The target is a beta/gamma crystallin 'Greek key' domain-containing protein from Aspergillus, possibly a single domain of it.

Target sequence: MRSSSFLILATALLPSAFARILSEVGTLYSGPNANGYKQWAKIDGRCRRLNPRLAENVGSLYIGEGASCDLFEDTRCEKYVYEVKPTGEDNLFDSGVGYISNSVRCDYFKDVYRVQDF

Starting binder, a 91-residue minibinder: NSRFEQLAEALRELLENLRYNERKLERYIREGGASEEDIRMLRNWIAYLTKVFREILEQLRAIPPETEEQRRAVEEYGRDLEYFARKFLGE

Modelled complex:
Amino acid sequence: MRSSSFLILATALLPSAFARILSEVGTLYSGPNANGYKQWAKIDGRCRRLNPRLAENVGSLYIGEGASCDLFEDTRCEKYVYEVKPTGEDNLFDSGVGYISNSVRCDYFKDVYRVQDF
Amino acid sequence: NSRFEQLAEALRELLENLRYNERKLERYIREGGASEEDIRMLRNWIAYLTKVFREILEQLRAIPPETEEQRRAVEEYGRDLEYFARKFLGE
């Protein structure tokens, strides 16, 4: 219940805020064009099982410059399907990828000149 | 009214980020060193952030403003959305 006072003081500090978070995650949507249910996947090279509302139902995915997300048919990132490159794809149903994906792994490019301001 | 303030702060930061990336895009185009793919990627990222900005603004608009300052802030963000949506979303 410390919201108001902390908010004033924290505006300079706290908000690693929504815009910065978007540069640190891949964002998956159940519908095309950033519509529908949303799941974040941290860009840390770890496999993440898709939530039931996104499993085999990934309509779009967005990822900032310097990173990519791999999509997999299984839930353990073992059966590679597709790489979503920066800055994402508005419609993963067109290619069929979004209908067969069940896990995701996002990671930064190695040895690639990366723009950090996304 | 902490929720209003949190949403407004998110919009402020997102707007700063949108403006930064717009300046970067203009530099890429002006200087000619960036590839067509780099320009496309950055334009698409700005378009995505504009969609996120719209979504947050819609949430903010669902909260009745308690002060004239809050009402004016929402109006100003609305004009910012119009600018970016027209330029990057084809609206």

Every structure and outcome described here was predicted by computer rather than measured.

## Design 1: D38Q

D38Q gave a predicted gain in binding. Asp38, in the binder's second helix, had sat close to the target's Glu65, placing negative charges side by side. Neutral Gln38 made no lasting contact with the target, so the benefit probably came from removing that repulsion. This design became the running best.

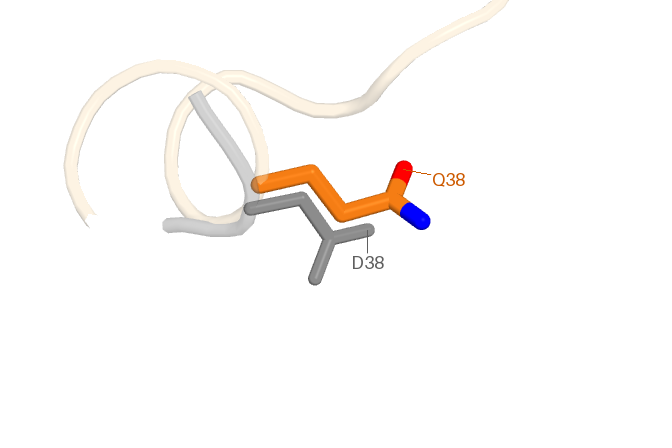
D38Q, with no target residue near enough to draw; close-ups show the old side chain in gray, the new one in orange and target residues in blue. The close-ups each come from a single predicted structure, whose polar contacts are dashed; the text goes by what most predictions agree on, which may be fewer bonds.

## Design 2: K24H

With K24H, predicted binding was weaker. In the running best, Lys24 of the first helix formed a salt bridge with the target's Asp117. Histidine, shorter and mostly uncharged, found no stable partner, and the binder's Trp45 also lost contact with the target's Phe118. The missing charge pair was a likely cause, and Lys24 stayed.

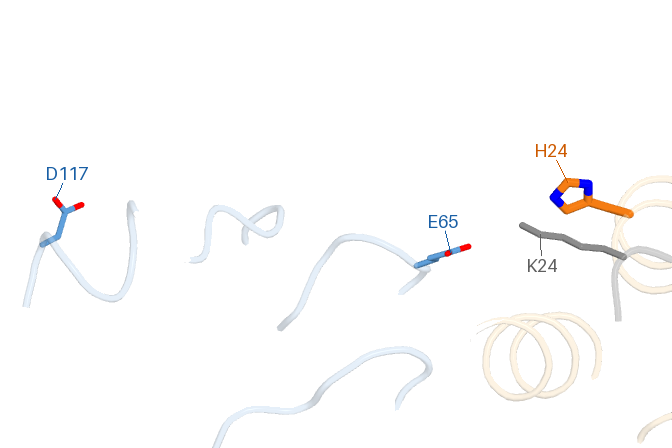
K24H, with the target's Glu65 and Asp117.

## Design 3: E13H and M41N

Together, E13H and M41N were predicted to impair binding severely. The binder's Glu13 had rested against the target's Ala17 and hydrogen bonded to the Phe18 backbone, whereas His13 lay against Arg20. Asn41 kept methionine's contact with the target's Thr87, but traded packing against Pro86 for a hydrogen bond to its backbone.

The binder shifted, separating its Asn17 from the target's Ala19 and its Trp45 from Leu22. The loss could not be assigned to either change alone, and both were dropped.

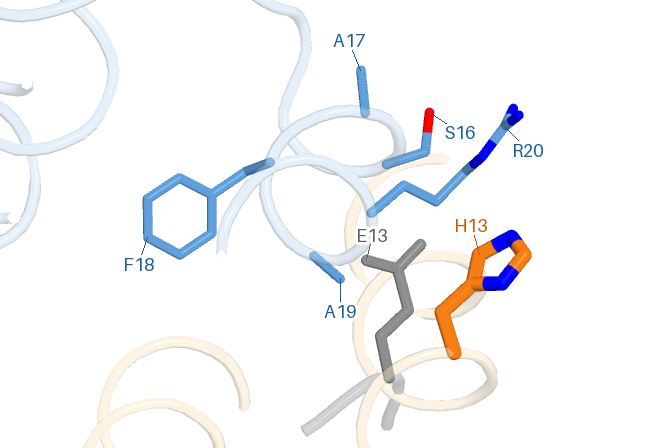
E13H, with the target's Ser16 through Arg20.

## Design 4: E13L

E13L left predicted binding about the same. Leucine could not make glutamate's hydrogen bond and settled against the target's Ala19 and Arg20. As the binder moved, its Leu7 and Ala10 reached the target's Pro15, and its Glu9 reached Ser16. Meanwhile, its Asn17, Lys24 and Trp45 parted from the target's Ala19, Asp117 and Phe118, respectively. Gains and losses apparently balanced, and Glu13 was retained.

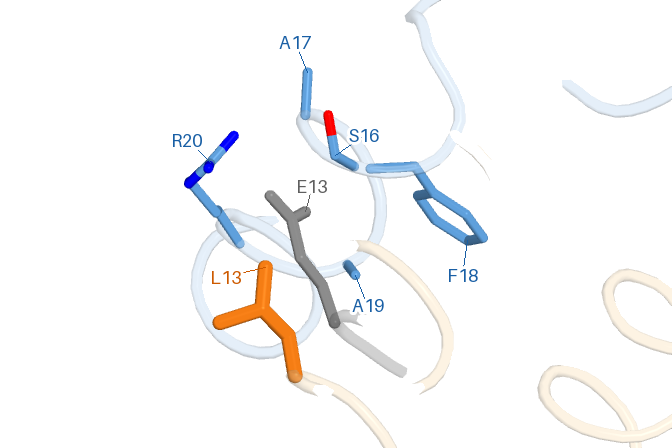
E13L, with the target's Ser16 through Arg20.

## Design 5: K51R

K51R brought a large predicted loss. Lys51, in the second helix, formed a salt bridge with the target's Asp90, and so did Arg51. The contacts therefore did not explain the result, though it showed that preserving a charge need not preserve predicted binding. Lysine remained.

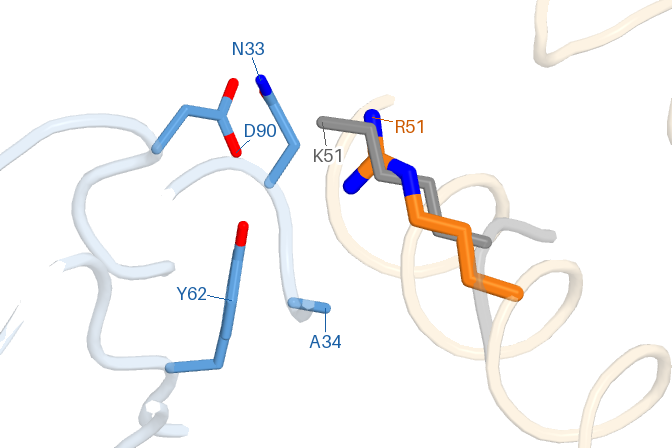
K51R, with the target's Asn33, Ala34, Tyr62 and Asp90.

## Design 6: M41D and V52L

The modelled interaction got much weaker with M41D and V52L. The binder's Met41 had lain against the target's Pro86 and Thr87, and its Val52 against Phe18 and Leu22. The variant could not be placed reliably, leaving its contacts unknown. Aspartate may have been unwelcome near the target's acidic Glu65, or the larger leucine may have crowded a hydrophobic patch. Neither change was kept.

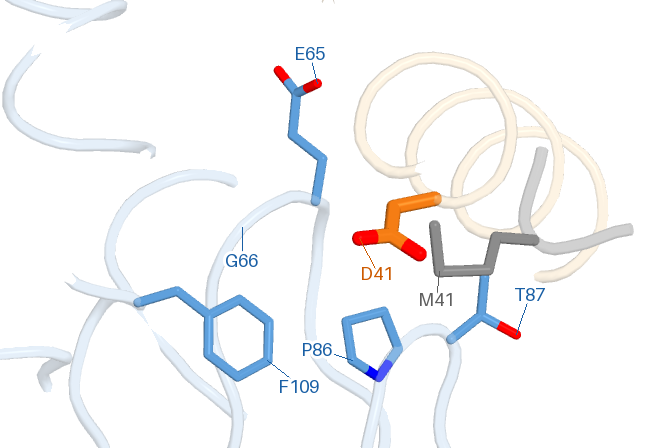
M41D, with the target's Glu65, Gly66, Pro86, Thr87 and Phe109.

## Design 7: W45T and Q59Y

Combining W45T with Q59Y was predicted to destabilize the complex greatly, and no dependable binding arrangement emerged. The binder's Trp45 had spread across the target's Leu22, Ile63, Gly64, Thr87 and Phe118, while its Gln59 had no regular partner. Losing the broad tryptophan ring was the more obvious suspect, but this pair could not separate the effects. Both changes were discarded.

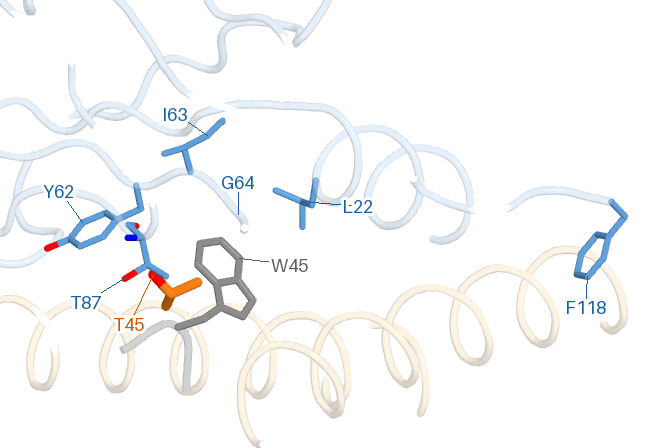
W45T, with the target's Leu22, Tyr62, Ile63, Gly64, Thr87 and Phe118.

## Design 8: A10I and E91Q

With A10I and E91Q, predicted binding was stronger. Ile10, in the first helix, touched the target's Phe18 as alanine had, and the binder's Leu14 now joined it there. Position 91, at the binder's C-terminus, made no consistent contact before or after. Fuller hydrophobic cover of Phe18 was a plausible explanation, although removing a negative charge may also have helped. Both changes entered the running best.

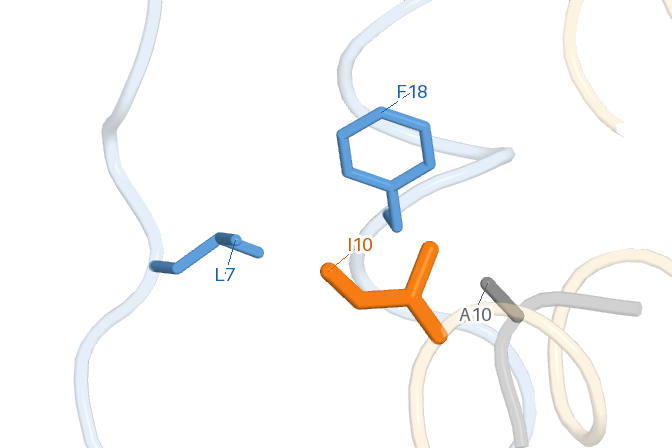
A10I, with the target's Leu7 and Phe18.

## Design 9: E55N

E55N was predicted to improve binding. Glu55, in the second helix, had no settled partner, but the shorter, neutral asparagine hydrogen bonded to the backbone of the target's Ala34. The binder's Lys51 also gained contact with Asn33 in the same target loop. The amide seemed to have the right reach to secure this edge of the interface, and the change was carried forward.

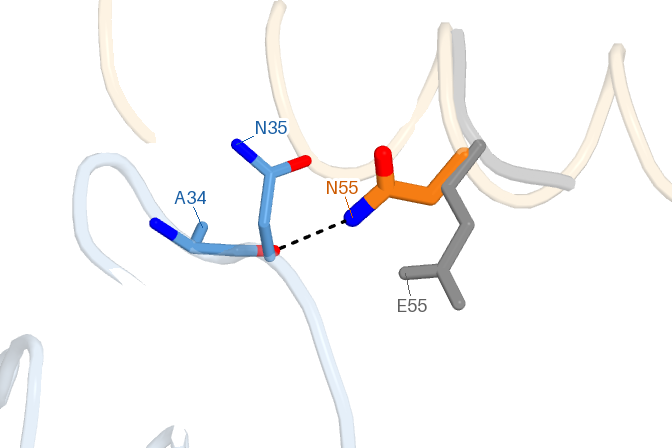
E55N, with the target's Ala34 and Asn35.

## Design 10: Y48S and K51D

Y48S with K51D produced a large predicted loss and left the binder's placement uncertain. Its Tyr48 had hydrogen bonded to the target's Tyr29 and nestled among Tyr29, Ala34 and Tyr62. Its Lys51 had touched Asn33 and Ala34 while pairing with Asp90. Serine removed the aromatic surface, and aspartate put a negative charge where a positive one had met an acid. Either could have been costly, and neither was adopted.

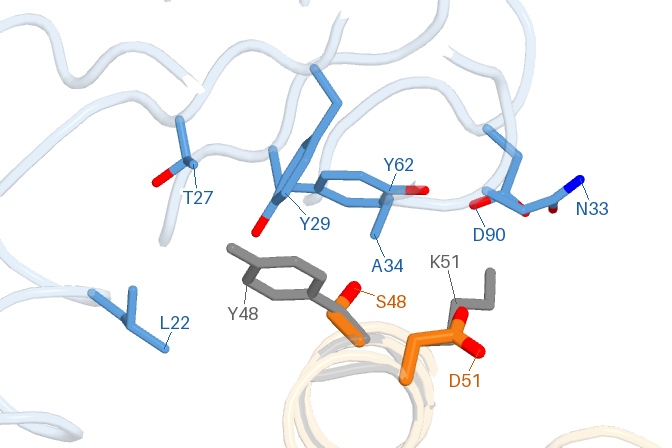
Y48S and K51D laid onto the earlier design's pose, with the target's Leu22, Thr27, Tyr29, Asn33, Ala34, Tyr62 and Asp90.

## Design 11: L49F

L49F was predicted to impair binding sharply. Leu49, in the second helix, had only grazed the target's Leu22, and the phenylalanine variant had no trustworthy docked structure. The rigid ring may have crowded the interface or disturbed the binder's own helix packing. A light contact evidently did not guarantee spare room, and Leu49 stayed.

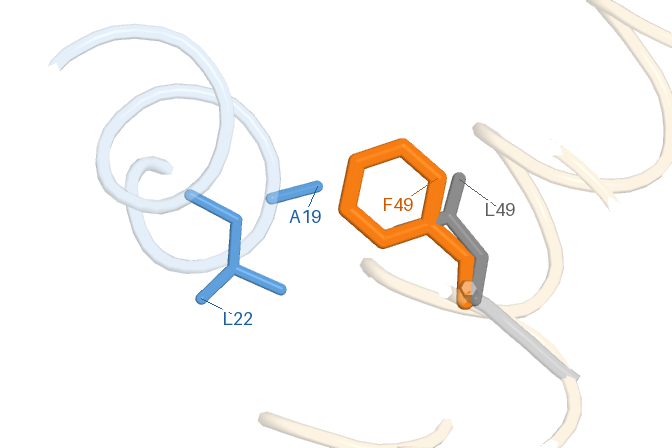
L49F laid onto the earlier design's pose, with the target's Ala19 and Leu22.

## Design 12: E9D

E9D made essentially no difference to predicted binding. Glu9, early in the first helix, leaned against the target's Pro15, and the shorter aspartate did the same. With both charge and contact preserved, the extra length seemed unimportant. The running best was unchanged.

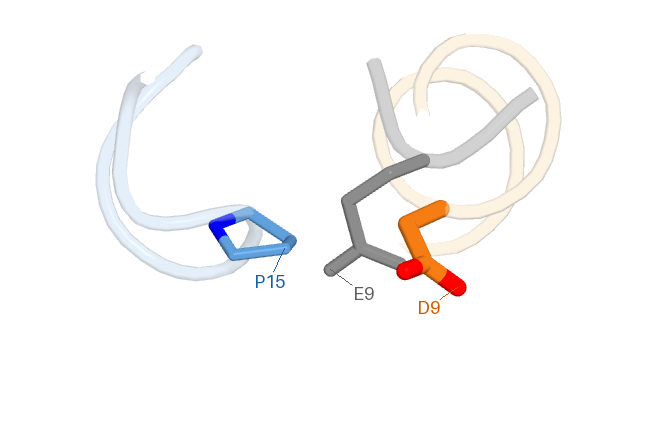
E9D, with the target's Pro15.

## Design 13: M41F

The modelled interaction got weaker with M41F. Phe41 kept methionine's contacts with the target's Pro86 and Thr87 and added Gly64 and Glu65. However, the binder shifted: its Asn44 met the target's Thr87, while its Trp45 lost Ile63 and its Lys51 lost Asn33. The ring apparently gained surface at the expense of the fit elsewhere along the helix, so flexible Met41 was retained.

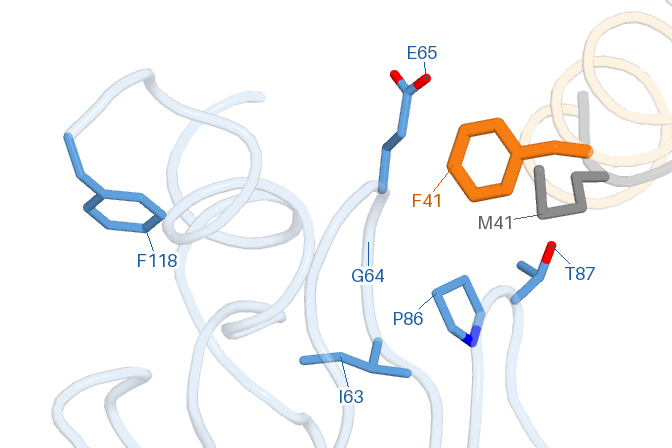
M41F, with the target's Ile63, Gly64, Glu65, Pro86, Thr87 and Phe118.

## Design 14: E9I

After E9I, predicted binding was roughly unchanged. Unlike the binder's glutamate, isoleucine did not hold a contact with the target's Pro15. Losing both the charge and the contact at no apparent cost suggested that this position contributed little. The change was not kept.

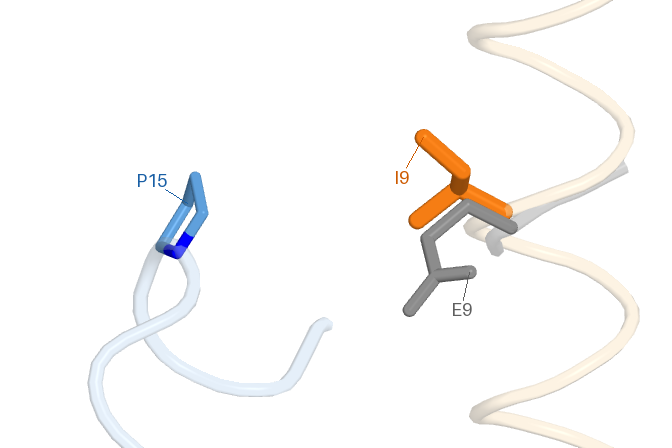
E9I, with the target's Pro15.

## Design 15: E13D

E13D was about neutral for predicted binding. In the running best, Glu13 touched the target's Ser16, Ala17 and Ala19 and hydrogen bonded to the backbone of Phe18 and Ala19. Asp13 kept those hydrogen bonds but no longer packed against Ala19, and the binder's Lys51 slipped away from the target's Asn33. The shorter acid seemed to do much the same job, and Glu13 remained.

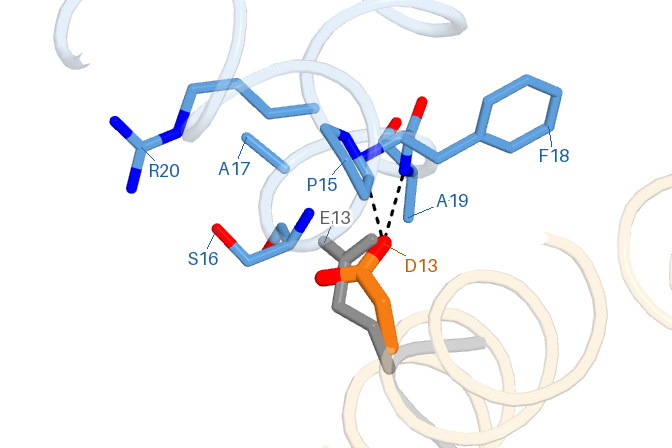
E13D, with the target's Pro15 through Arg20.

## Design 16: N55H

Predicted binding was far weaker with N55H. The binder's Asn55 had hydrogen bonded to the backbone of the target's Ala34, and with histidine there the complex could not be modelled with confidence. Histidine can form hydrogen bonds too, but its bulkier ring may not have fitted against this loop. Asparagine was kept.

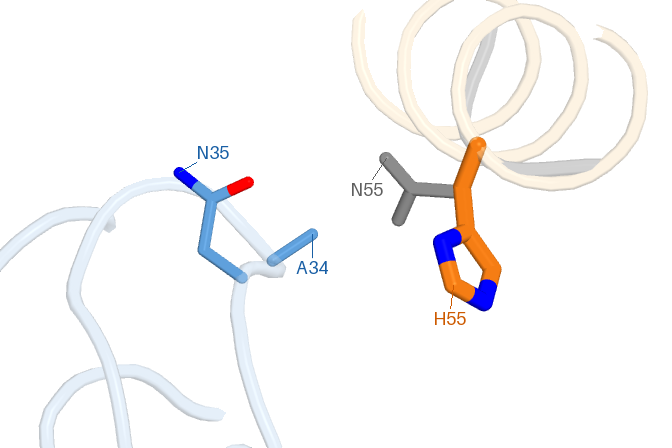
N55H laid onto the earlier design's pose, with the target's Ala34 and Asn35.

## Design 17: M41F and N55E

Pairing M41F with N55E was predicted to destabilize the complex markedly. Phe41 again extended to the target's Gly64 and Glu65, and the binder shifted, its Asn44 gaining Thr87 and its Lys51 losing Asn33. Restoring Glu55 removed the hydrogen bond to the target's Ala34. The loss exceeded that from M41F alone, supporting a real contribution from Asn55. Both changes were set aside.

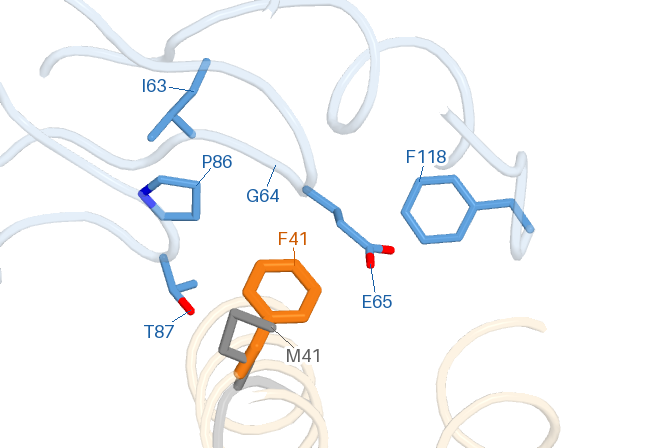
M41F, with the target's Ile63, Gly64, Glu65, Pro86, Thr87 and Phe118.

## Design 18: W45T

On its own, W45T caused a large predicted loss, with no reliable placement of the binder. In the running best, Trp45 covered the target's Leu22, Ser23, Ile63, Gly64 and Thr87, a span that small threonine presumably could not bridge. This change was thus damaging even without Q59Y, and tryptophan stayed.

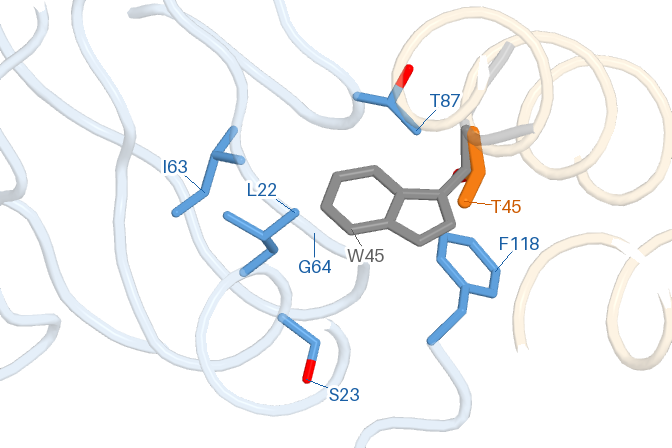
W45T laid onto the earlier design's pose, with the target's Leu22, Ser23, Ile63, Gly64, Thr87 and Phe118.

## Design 19: E9G

E9G left the modelled interaction much as it was. Without a side chain, the binder's Gly9 only brushed the target's Pro15. As with aspartate and isoleucine, the position appeared tolerant but offered no advantage, and Glu9 was left in place.

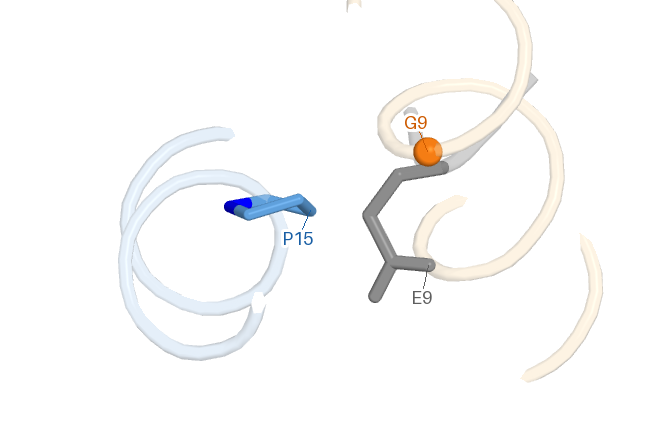
E9G, with the target's Pro15.

## What this target wants from a binder

The best design overall was Design 9, carrying A10I, D38Q, E55N and E91Q. Its predicted binding was far stronger than that of the starting binder, and its interface was modelled with confidence.

Final sequence: NSRFEQLAEILRELLENLRYNERKLERYIREGGASEEQIRMLRNWIAYLTKVFRNILEQLRAIPPETEEQRRAVEEYGRDLEYFARKFLGQ

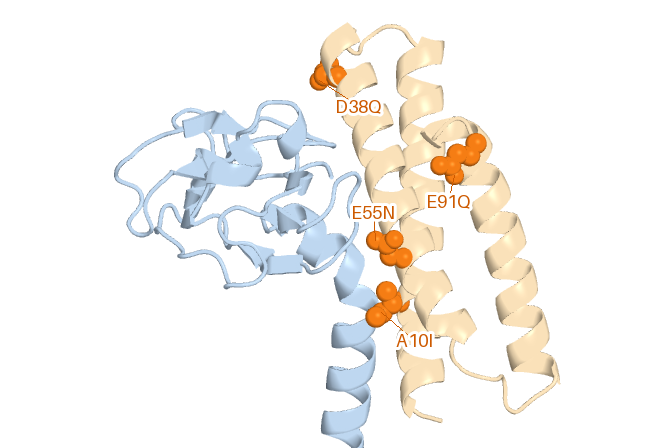
The final complex, with the target in pale blue, the binder in pale orange and the side chains that differ from the start as orange spheres.

On the binder's second helix, the predictions favored a broad aromatic side chain at position 45, where tryptophan spanned the target's Leu22, Ser23, Ile63, Gly64 and Thr87. They also favored flexible Met41 against the target's Pro86 and Thr87, lysine rather than arginine at 51 opposite Asp90, and a compact amide at 55 for the Ala34 backbone. The binder's Tyr48, bonded to the target's Tyr29, looked worth preserving, though it was never changed alone.

Around the target's Phe18, the preferred design placed aliphatic side chains: Ile10, Leu14 and Val52. Either acid at binder position 13 could hydrogen bond to the nearby target backbone, although leucine did about as well in a shifted arrangement. Position 9 accepted every replacement tried. Lysine was preferred to histidine at 24, though its salt bridge was not a steady feature of the final model.

The predictions argued against an acid at binder position 38 near the target's Glu65, against shrinking Trp45, and against bulky rings at 41, 49 and 55. They favored removing repulsion and adding well-fitted contacts while leaving the existing packing undisturbed.